The binder covered a largely acidic surface of a biotin attachment protein from Actinomycetes, where strands and loops placed glutamates and aspartates beside hydrophobic leucines and a tryptophan.

Target sequence: MSEIVVPKWGLTVEEVTILEWYKKPGDPVAADEPVCLVETDKVTQEIVSQVDGTVLELLAEDGDEVPIGQPIAKLGP

The starting design was an antibody Fv: VH: EVQLVQSGAEVKKPGASVKVSCKASGYTSTVHTIHWVRQAPGQGLEWIGGIRRVIGIAKYRRKFQGRVTMTADTSTSTVYMELSSLRSEDTAVYYCTRLPTRIDDEGNDYWGQGTLVTVSS VL: DVQVTQSPSSLSASVGDRVTITCRSSQSIESGRRINPLSWYLHKPGKAPQLLIYGISNRASGVPDRFSGSGSGTDFTLTISSLQPEDFATYYCLQRLKTLATFGQGTKVEIK

Modelled complex:
Amino acid sequence: MSEIVVPKWGLTVEEVTILEWYKKPGDPVAADEPVCLVETDKVTQEIVSQVDGTVLELLAEDGDEVPIGQPIAKLGP
Amino acid sequence: EVQLVQSGAEVKKPGASVKVSCKASGYTSTVHTIHWVRQAPGQGLEWIGGIRRVIGIAKYRRKFQGRVTMTADTSTSTVYMELSSLRSEDTAVYYCTRLPTRIDDEGNDYWGQGTLVTVSS
Amino acid sequence: DVQVTQSPSSLSASVGDRVTITCRSSQSIESGRRINPLSWYLHKPGKAPQLLIYGISNRASGVPDRFSGSGSGTDFTLTISSLQPEDFATYYCLQRLKTLATFGQGTKVEIK
């Protein structure tokens, strides 16, 4: 079981806001595939998966503010 | 089917506190924020705050900051809203709700049946 | 804090009328964001609020197509194309910004 976490993009970014999920529970995901769109300070960015897998559970919904390093999805095989 | 079931009506004196419960059934995901909304007699709907159950963190409307506490017990699928230092103006029907979201069950929201809290001397 | 202002506060109408209600936000959601999370609710005494429109323009499940939503930036509109007897109620817009939410003051639609 793996998790997708909010990556650290720079020294000053402390959290992100989830703008849109591209994936739902049950969806397959490939390594380096974007899974959601987020907003940092003044720019939007995409979070990608580090591994292949299947989305088991989303841990944040659209509109949520999520700190750097916090899990946002659980993946299975 | 998703249901939000709230605790029963309460009668309180000014200065007391009230704790209203909201139990979710029929859906096991904790990703959805549970919001609390009230309506006083003759008034419009008023958002109080919301709690992210996954991490147990709440945010409140500024006017309630310092008087309201929202907590979650994930083992019982229940959230709580406690409002302290009650005044007669706090007399209202209090609702818990899951507002619409795009991550699942799109096009639906869910509301508790409401809890009447009466504050009188 | 985001402030949300509805107009009108009330209106009188007859069955079959076209009704338009507006909602104005003090802060544009589109500033740096791709979502516009604005919803419209119908509320009748003694009942929980009923979702009509979410995401500005999407009808909720089971909502008749006489209800439509539109808008962008700070200005949003709910339209009822042909008012029915069951539509006499109070209507609220709800703006969400992240976890925070704000209701408009409400618009009471009364029978003429």

All structures and changes in binding came from computation, not experiment. Numbering is sequential along each chain. Binder residues carry the label VH or VL, and unlabelled residues belong to the target. Each mutant was compared with its parent, the best design up to that point.

## Mutant 1

VH T33A decreased predicted affinity. VH Thr33, in CDR-H1, had hydrogen-bonded to Glu61 through its backbone and side chain. Alanine has no hydroxyl to offer a carboxylate, which probably explained the loss, although the mutant could not be placed reliably on the target.

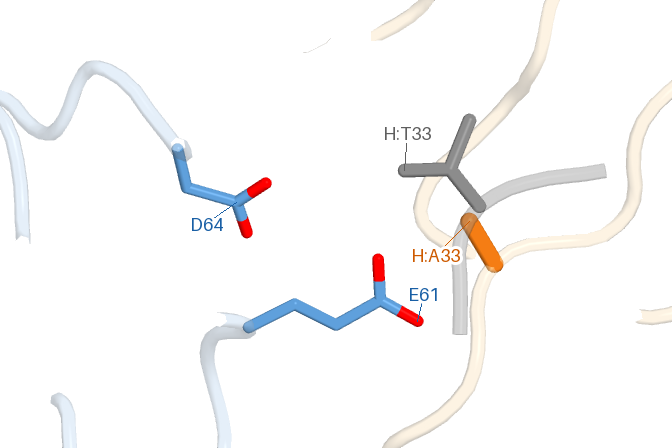
VH T33A near Glu61 and Asp64, with the old side chain gray, the new one orange and target residues blue. These views use one predicted model apiece and draw its polar contacts as dashes; only those that persist from model to model count as bonds in the text.

## Mutant 2

VH V31R/K59N came out behind in the prediction. VH Val31 had rested against the stretch from Leu58 to Glu61, and VH Lys59 in CDR-H2 had formed a salt bridge with Glu65. No dependable structure emerged, but crowding by arginine or loss of the charge pair could have been responsible.

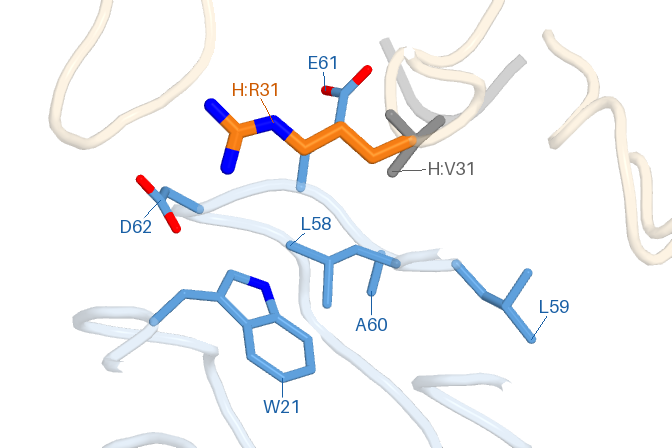
VH V31R beside Trp21 and Leu58 through Asp62.

## Mutant 3

For VH R52K with VL R34D, the predicted effect was negative. VH Arg52 had paired with Asp64 and hydrogen-bonded to the Glu65 backbone, while VL Arg34 lay against Leu37. The new geometry was uncertain. Lysine offers fewer hydrogen bonds than arginine, and aspartate may have been repelled by the acidic surface.

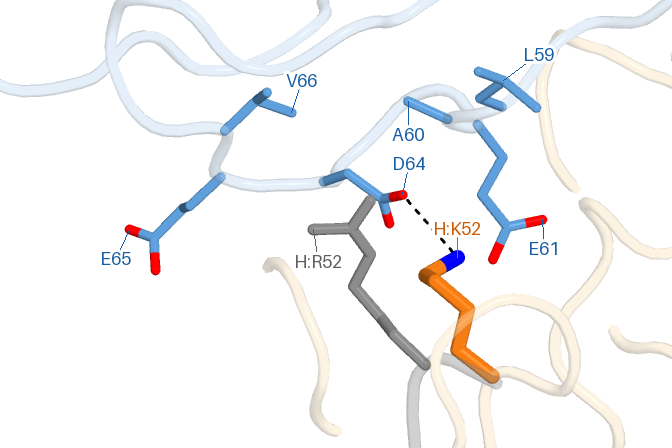
VH R52K near Glu61, Asp64 and Glu65.

## Mutant 4

VL K98R lowered predicted affinity. VL Lys98, in CDR-L3, had contacted Thr17 and formed a salt bridge with Glu65. Arginine preserved the charge, so side-chain shape presumably mattered, though no reliable model showed how.

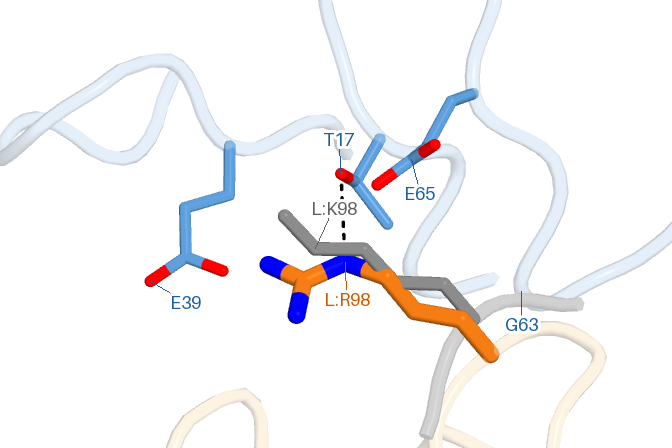
VL K98R among Thr17, Glu39 and Glu65.

## Mutant 5

VH V31I with VL G32N/R33K/T99L fell behind in the prediction. VL Arg33 in CDR-L1 had paired with Glu39, which VL Gly32 only grazed, and VL Thr99 had brushed Gly63 and Asp64. Added bulk, including at VH Val31 beside Leu59, or an altered salt bridge might have hurt, but the complex was too uncertain to tell.

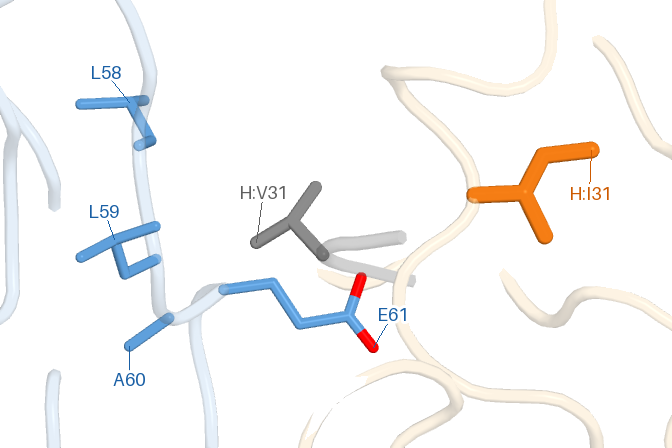
VH V31I laid onto the parent's pose, beside Leu58 through Glu61.

## Mutant 6

VH R52N with VL G32A/R34V/P37L greatly increased predicted affinity, and this mutant became the parent.

The binder shifted on the target. VH Asn52 replaced the salt bridge to Asp64 with a hydrogen bond, and bonded to the backbone of Leu59 instead of Glu65. VH Val31 withdrew from Leu58 through Ala60, while VH His32 and VH Ile55 settled against Leu59, the histidine also bonding to the Leu58 backbone. VL Ala32 and VL Val34 made no lasting contact, and VL Leu37 just reached Asp62. The shorter asparagine may have permitted this new seating, but no substitution was tested alone.

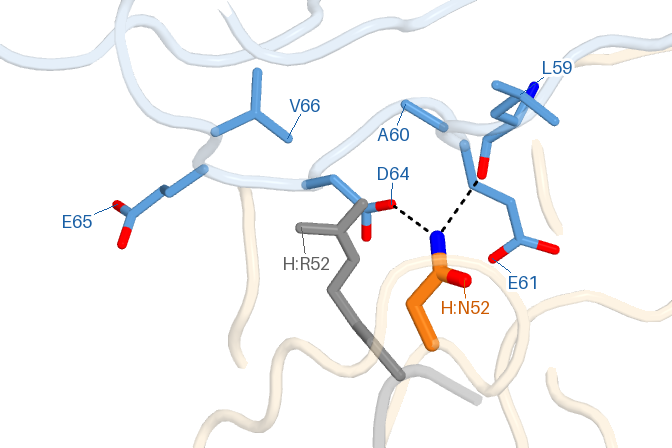
VH R52N near Leu59, Asp64 and Glu65.

## Mutant 7

The predicted effect of VH T101A/R102Y/D104P with VL K98L was negative. In CDR-H3, VH Arg102 had paired with Glu20 and hydrogen-bonded to Asp62 and the Leu19 backbone. VL Lys98 had paired with Glu39 in this parent. The binder moved, and none of the new residues held a steady contact, suggesting that removing these positive charges had brought nothing in return.

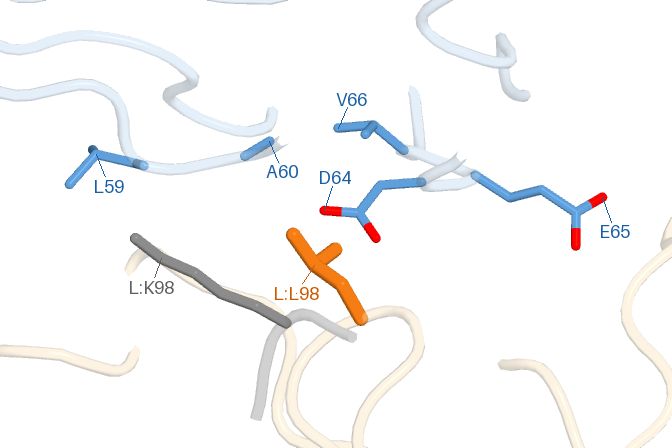
VL K98L, with the parent laid onto the new pose and Leu59, Asp64 and Glu65 drawn.

## Mutant 8

Predicted affinity decreased with VH H32V/T33Y/D104F and VL I35R. VH Tyr33 reached Asp64, and VH Phe104 lay against Pro25 and Leu58. However, the VH His32 bond to the Leu58 backbone disappeared, as did the VH Thr33 side-chain bond to Glu61. Hydrophobic contacts also went: VL Ile35 with Leu19, VH Ile55 with Leu59, and VH Ile57 with Val66. The losses apparently outweighed the gains.

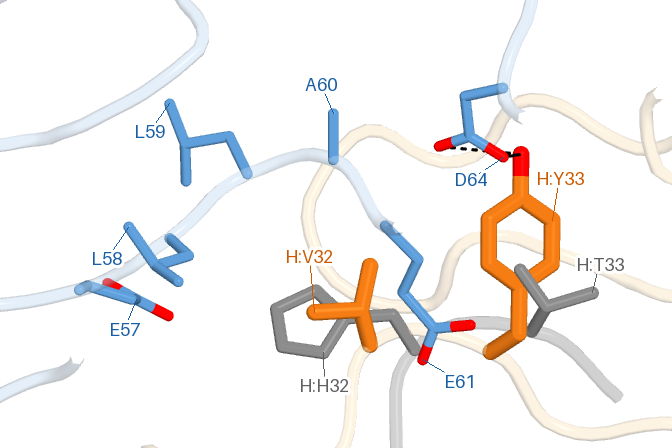
VH H32V/T33Y beside Leu58, Glu61 and Asp64.

## Mutant 9

VH N52I/R102K with VL R33I/K98Y came out far behind in the prediction, without a trustworthy structure. Isoleucine could not reproduce the side-chain hydrogen bonding of VH Asn52, nor tyrosine the salt bridge from VL Lys98 to Glu39. The bond from VL Arg33 to the Lys42 backbone was also at risk, so several polar losses may have combined.

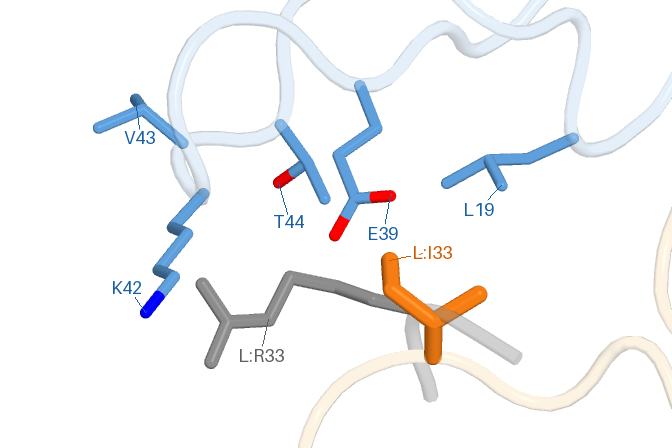
VL R33I laid onto the parent's pose, near Leu19, Lys42 and Thr44.

## Mutant 10

VH R102S had a positive predicted effect and was carried forward. Serine gave up the salt bridge to Glu20 but kept the backbone hydrogen bond to Asp62 and added one from its hydroxyl. Nearby, VH Ile103 gained contact with Lys24, and VH Asp105 formed a salt bridge to it. A small hydrogen-bond donor seemed to let CDR-H3 fit better than a long cation did, even on an acidic surface.

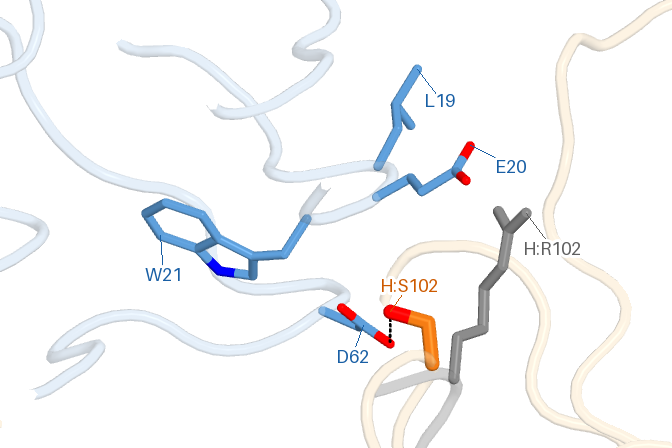
VH R102S among Leu19, Glu20, Trp21 and Asp62.

## Mutant 11

VH I55V/D105E with VL I35V/R96K reduced predicted affinity. VH Glu105 kept the salt bridge to Lys24, and VL Lys96 remained peripheral. VH Val55 still met Gln70 but no longer Leu59 or Ala60, and VL Val35 lost touch with Glu20. Shortening the isoleucines was therefore the likeliest cost.

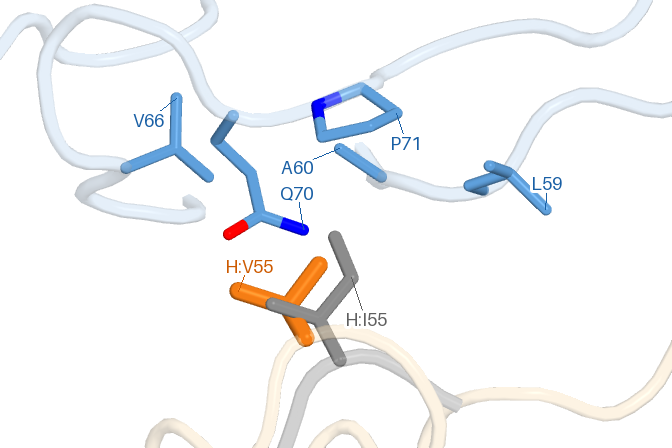
VH I55V near Leu59, Ala60 and Gln70.

## Mutant 12

With VH S29R/N52V, predicted affinity dropped sharply, and the binding mode was unresolved. VH Ser29 had only skimmed Glu57, whereas VH Asn52 had bonded to Asp64 and the Leu59 backbone. As in mutant 9, suspicion fell on putting a branched, nonpolar residue against those polar partners.

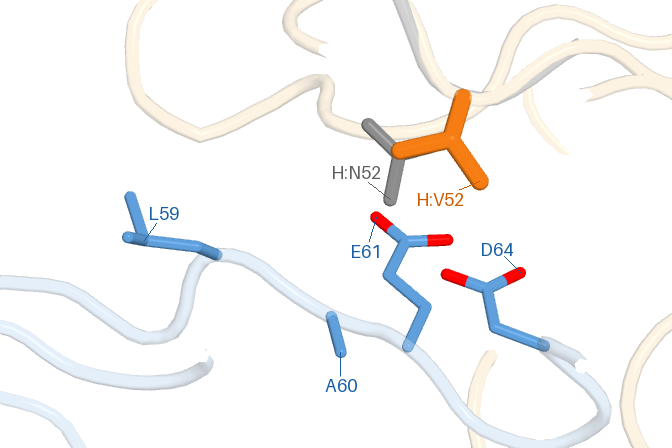
VH N52V laid onto the parent's pose, near Leu59 and Asp64.

## Mutant 13

The predicted effect of VH T33K/I55K/T101N with VL T99L was strongly negative. Lysines replaced both the VH Thr33 hydroxyl at Glu61 and the VH Ile55 packing against Leu59, Ala60 and Gln70. VL Thr99 had lain against Gly63 and Glu65. No credible complex emerged, but extra positive charge seemed a poor substitute for local fit.

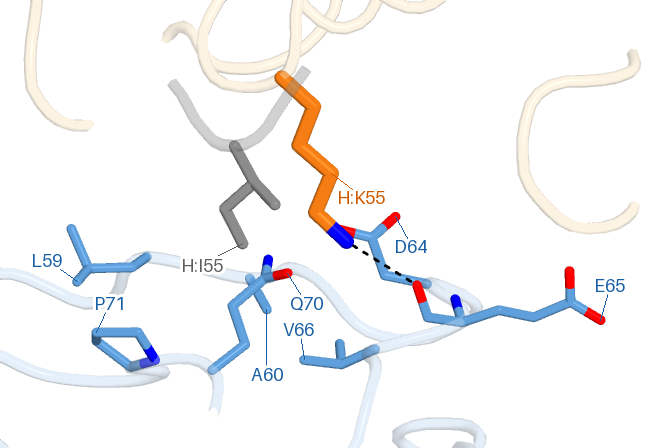
VH I55K near Leu59, Ala60 and Gln70.

## Mutant 14

VL R33M/R96E finished far behind in the prediction, with no settled pose. VL Arg33 had only brushed Leu37 and Thr44, and VL Arg96 Asp62, so direct contacts did not explain the size of the loss. Repulsion between the new glutamate and Asp62 was one possibility.

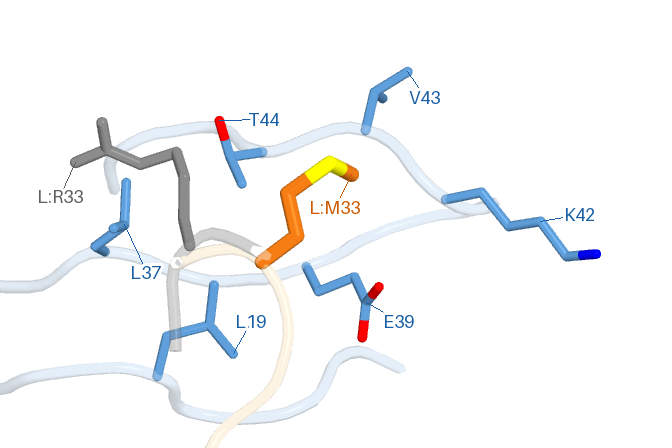
VL R33M near Leu37, Glu39 and Thr44.

## Mutant 15

VH S102D/I103P/D105E with VL T99A decreased predicted affinity. VH Asp102 put a negative charge beside Asp62, where serine had hydrogen-bonded. VH Pro103 lost the packing against Lys24 and Leu58, and VH Glu105 made no salt bridge. Gains elsewhere, including a backbone bond between VL Ala99 and Gly63, apparently could not offset the disruption of CDR-H3.

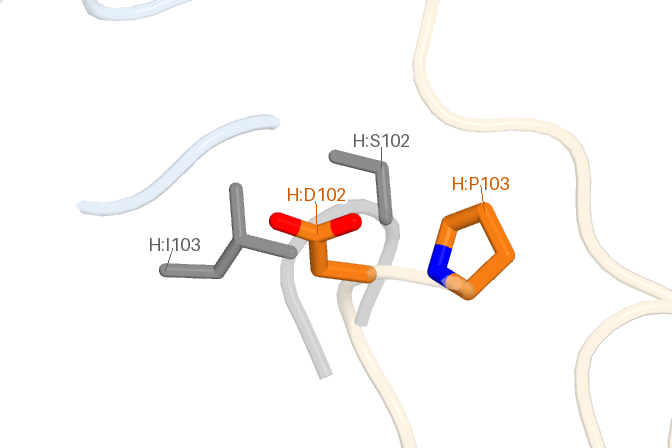
VH S102D/I103P, with the parent laid onto the new pose.

## Mutant 16

VH H32K/T33Y/K59Y/T101H caused a large fall in predicted affinity. VH His32 had bonded to Glu57 and the Leu58 backbone, VH Thr33 to Glu61, and VH Lys59 had paired with Glu65. The new aromatic rings may have disrupted this polar network, but without a reliable structure or separate tests the cause stayed open.

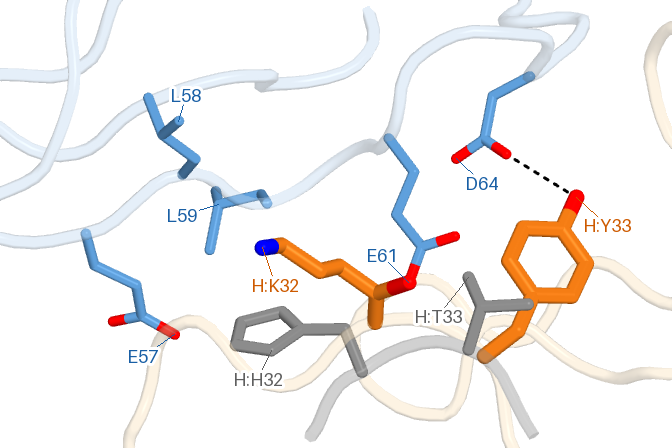
VH H32K/T33Y beside Glu57, Leu58 and Glu61.

## Mutant 17

VH H32K with VL V34R came out ahead in the prediction and was kept. VH Lys32 traded histidine's hydrogen bonds for a salt bridge with Glu57 and a backbone bond to Glu61. VL Arg34, the starting residue restored, only grazed Glu20. The contacts pointed to the lysine, although either added charge could have helped. This also suggested that mutant 16 had suffered from the substitutions accompanying VH H32K.

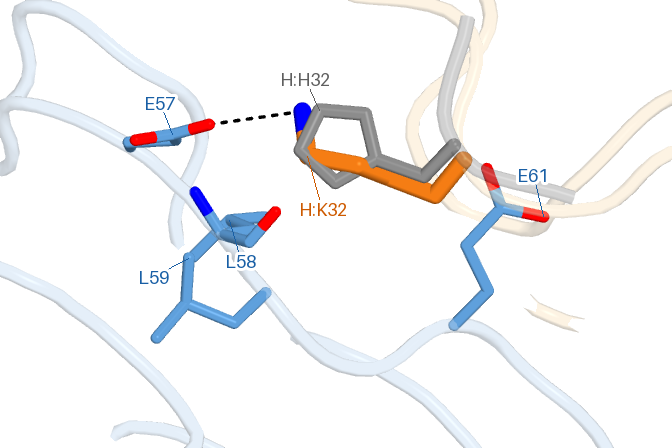
VH H32K beside Glu57, Leu58, Leu59 and Glu61.

## What the predictions favored

Mutant 17 was the best design overall, far ahead of the start in predicted affinity. It carried VH H32K/R52N/R102S and VL G32A/P37L.

Final sequence: VH: EVQLVQSGAEVKKPGASVKVSCKASGYTSTVKTIHWVRQAPGQGLEWIGGINRVIGIAKYRRKFQGRVTMTADTSTSTVYMELSSLRSEDTAVYYCTRLPTSIDDEGNDYWGQGTLVTVSS VL: DVQVTQSPSSLSASVGDRVTITCRSSQSIESARRINLLSWYLHKPGKAPQLLIYGISNRASGVPDRFSGSGSGTDFTLTISSLQPEDFATYYCLQRLKTLATFGQGTKVEIK

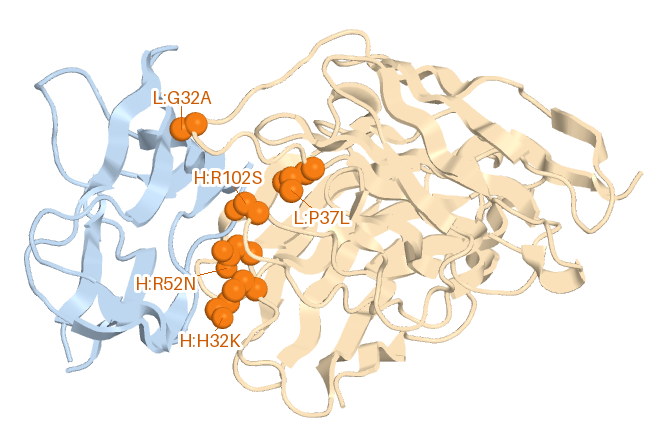
The final complex, with the target pale blue, the binder pale orange and side chains that differ from the start as orange spheres.

The predictions favored small hydrogen-bonding side chains at the acidic center of the site: VH Thr33 for Glu61, VH Ser102 for Asp62 and VH Asn52 for Asp64. Around them, complementary charges paired VH Lys32 with Glu57, VH Lys59 with Glu65, VL Lys98 with Glu39 and VH Asp105 with Lys24. Isoleucines supplied the hydrophobic packing, with VH Ile55 on Leu59 and Ala60, VH Ile57 on Val66, and VH Ile103 on Trp21 and Leu58.

Single substitutions argued against removing the VH Thr33 hydroxyl and, in the starting pose, against exchanging VL Lys98 for arginine. Less certainly, because the changes came in groups, the predictions disfavored nonpolar residues at VH position 52, shorter or charged replacements for the packing isoleucines, and acidic side chains near Asp62.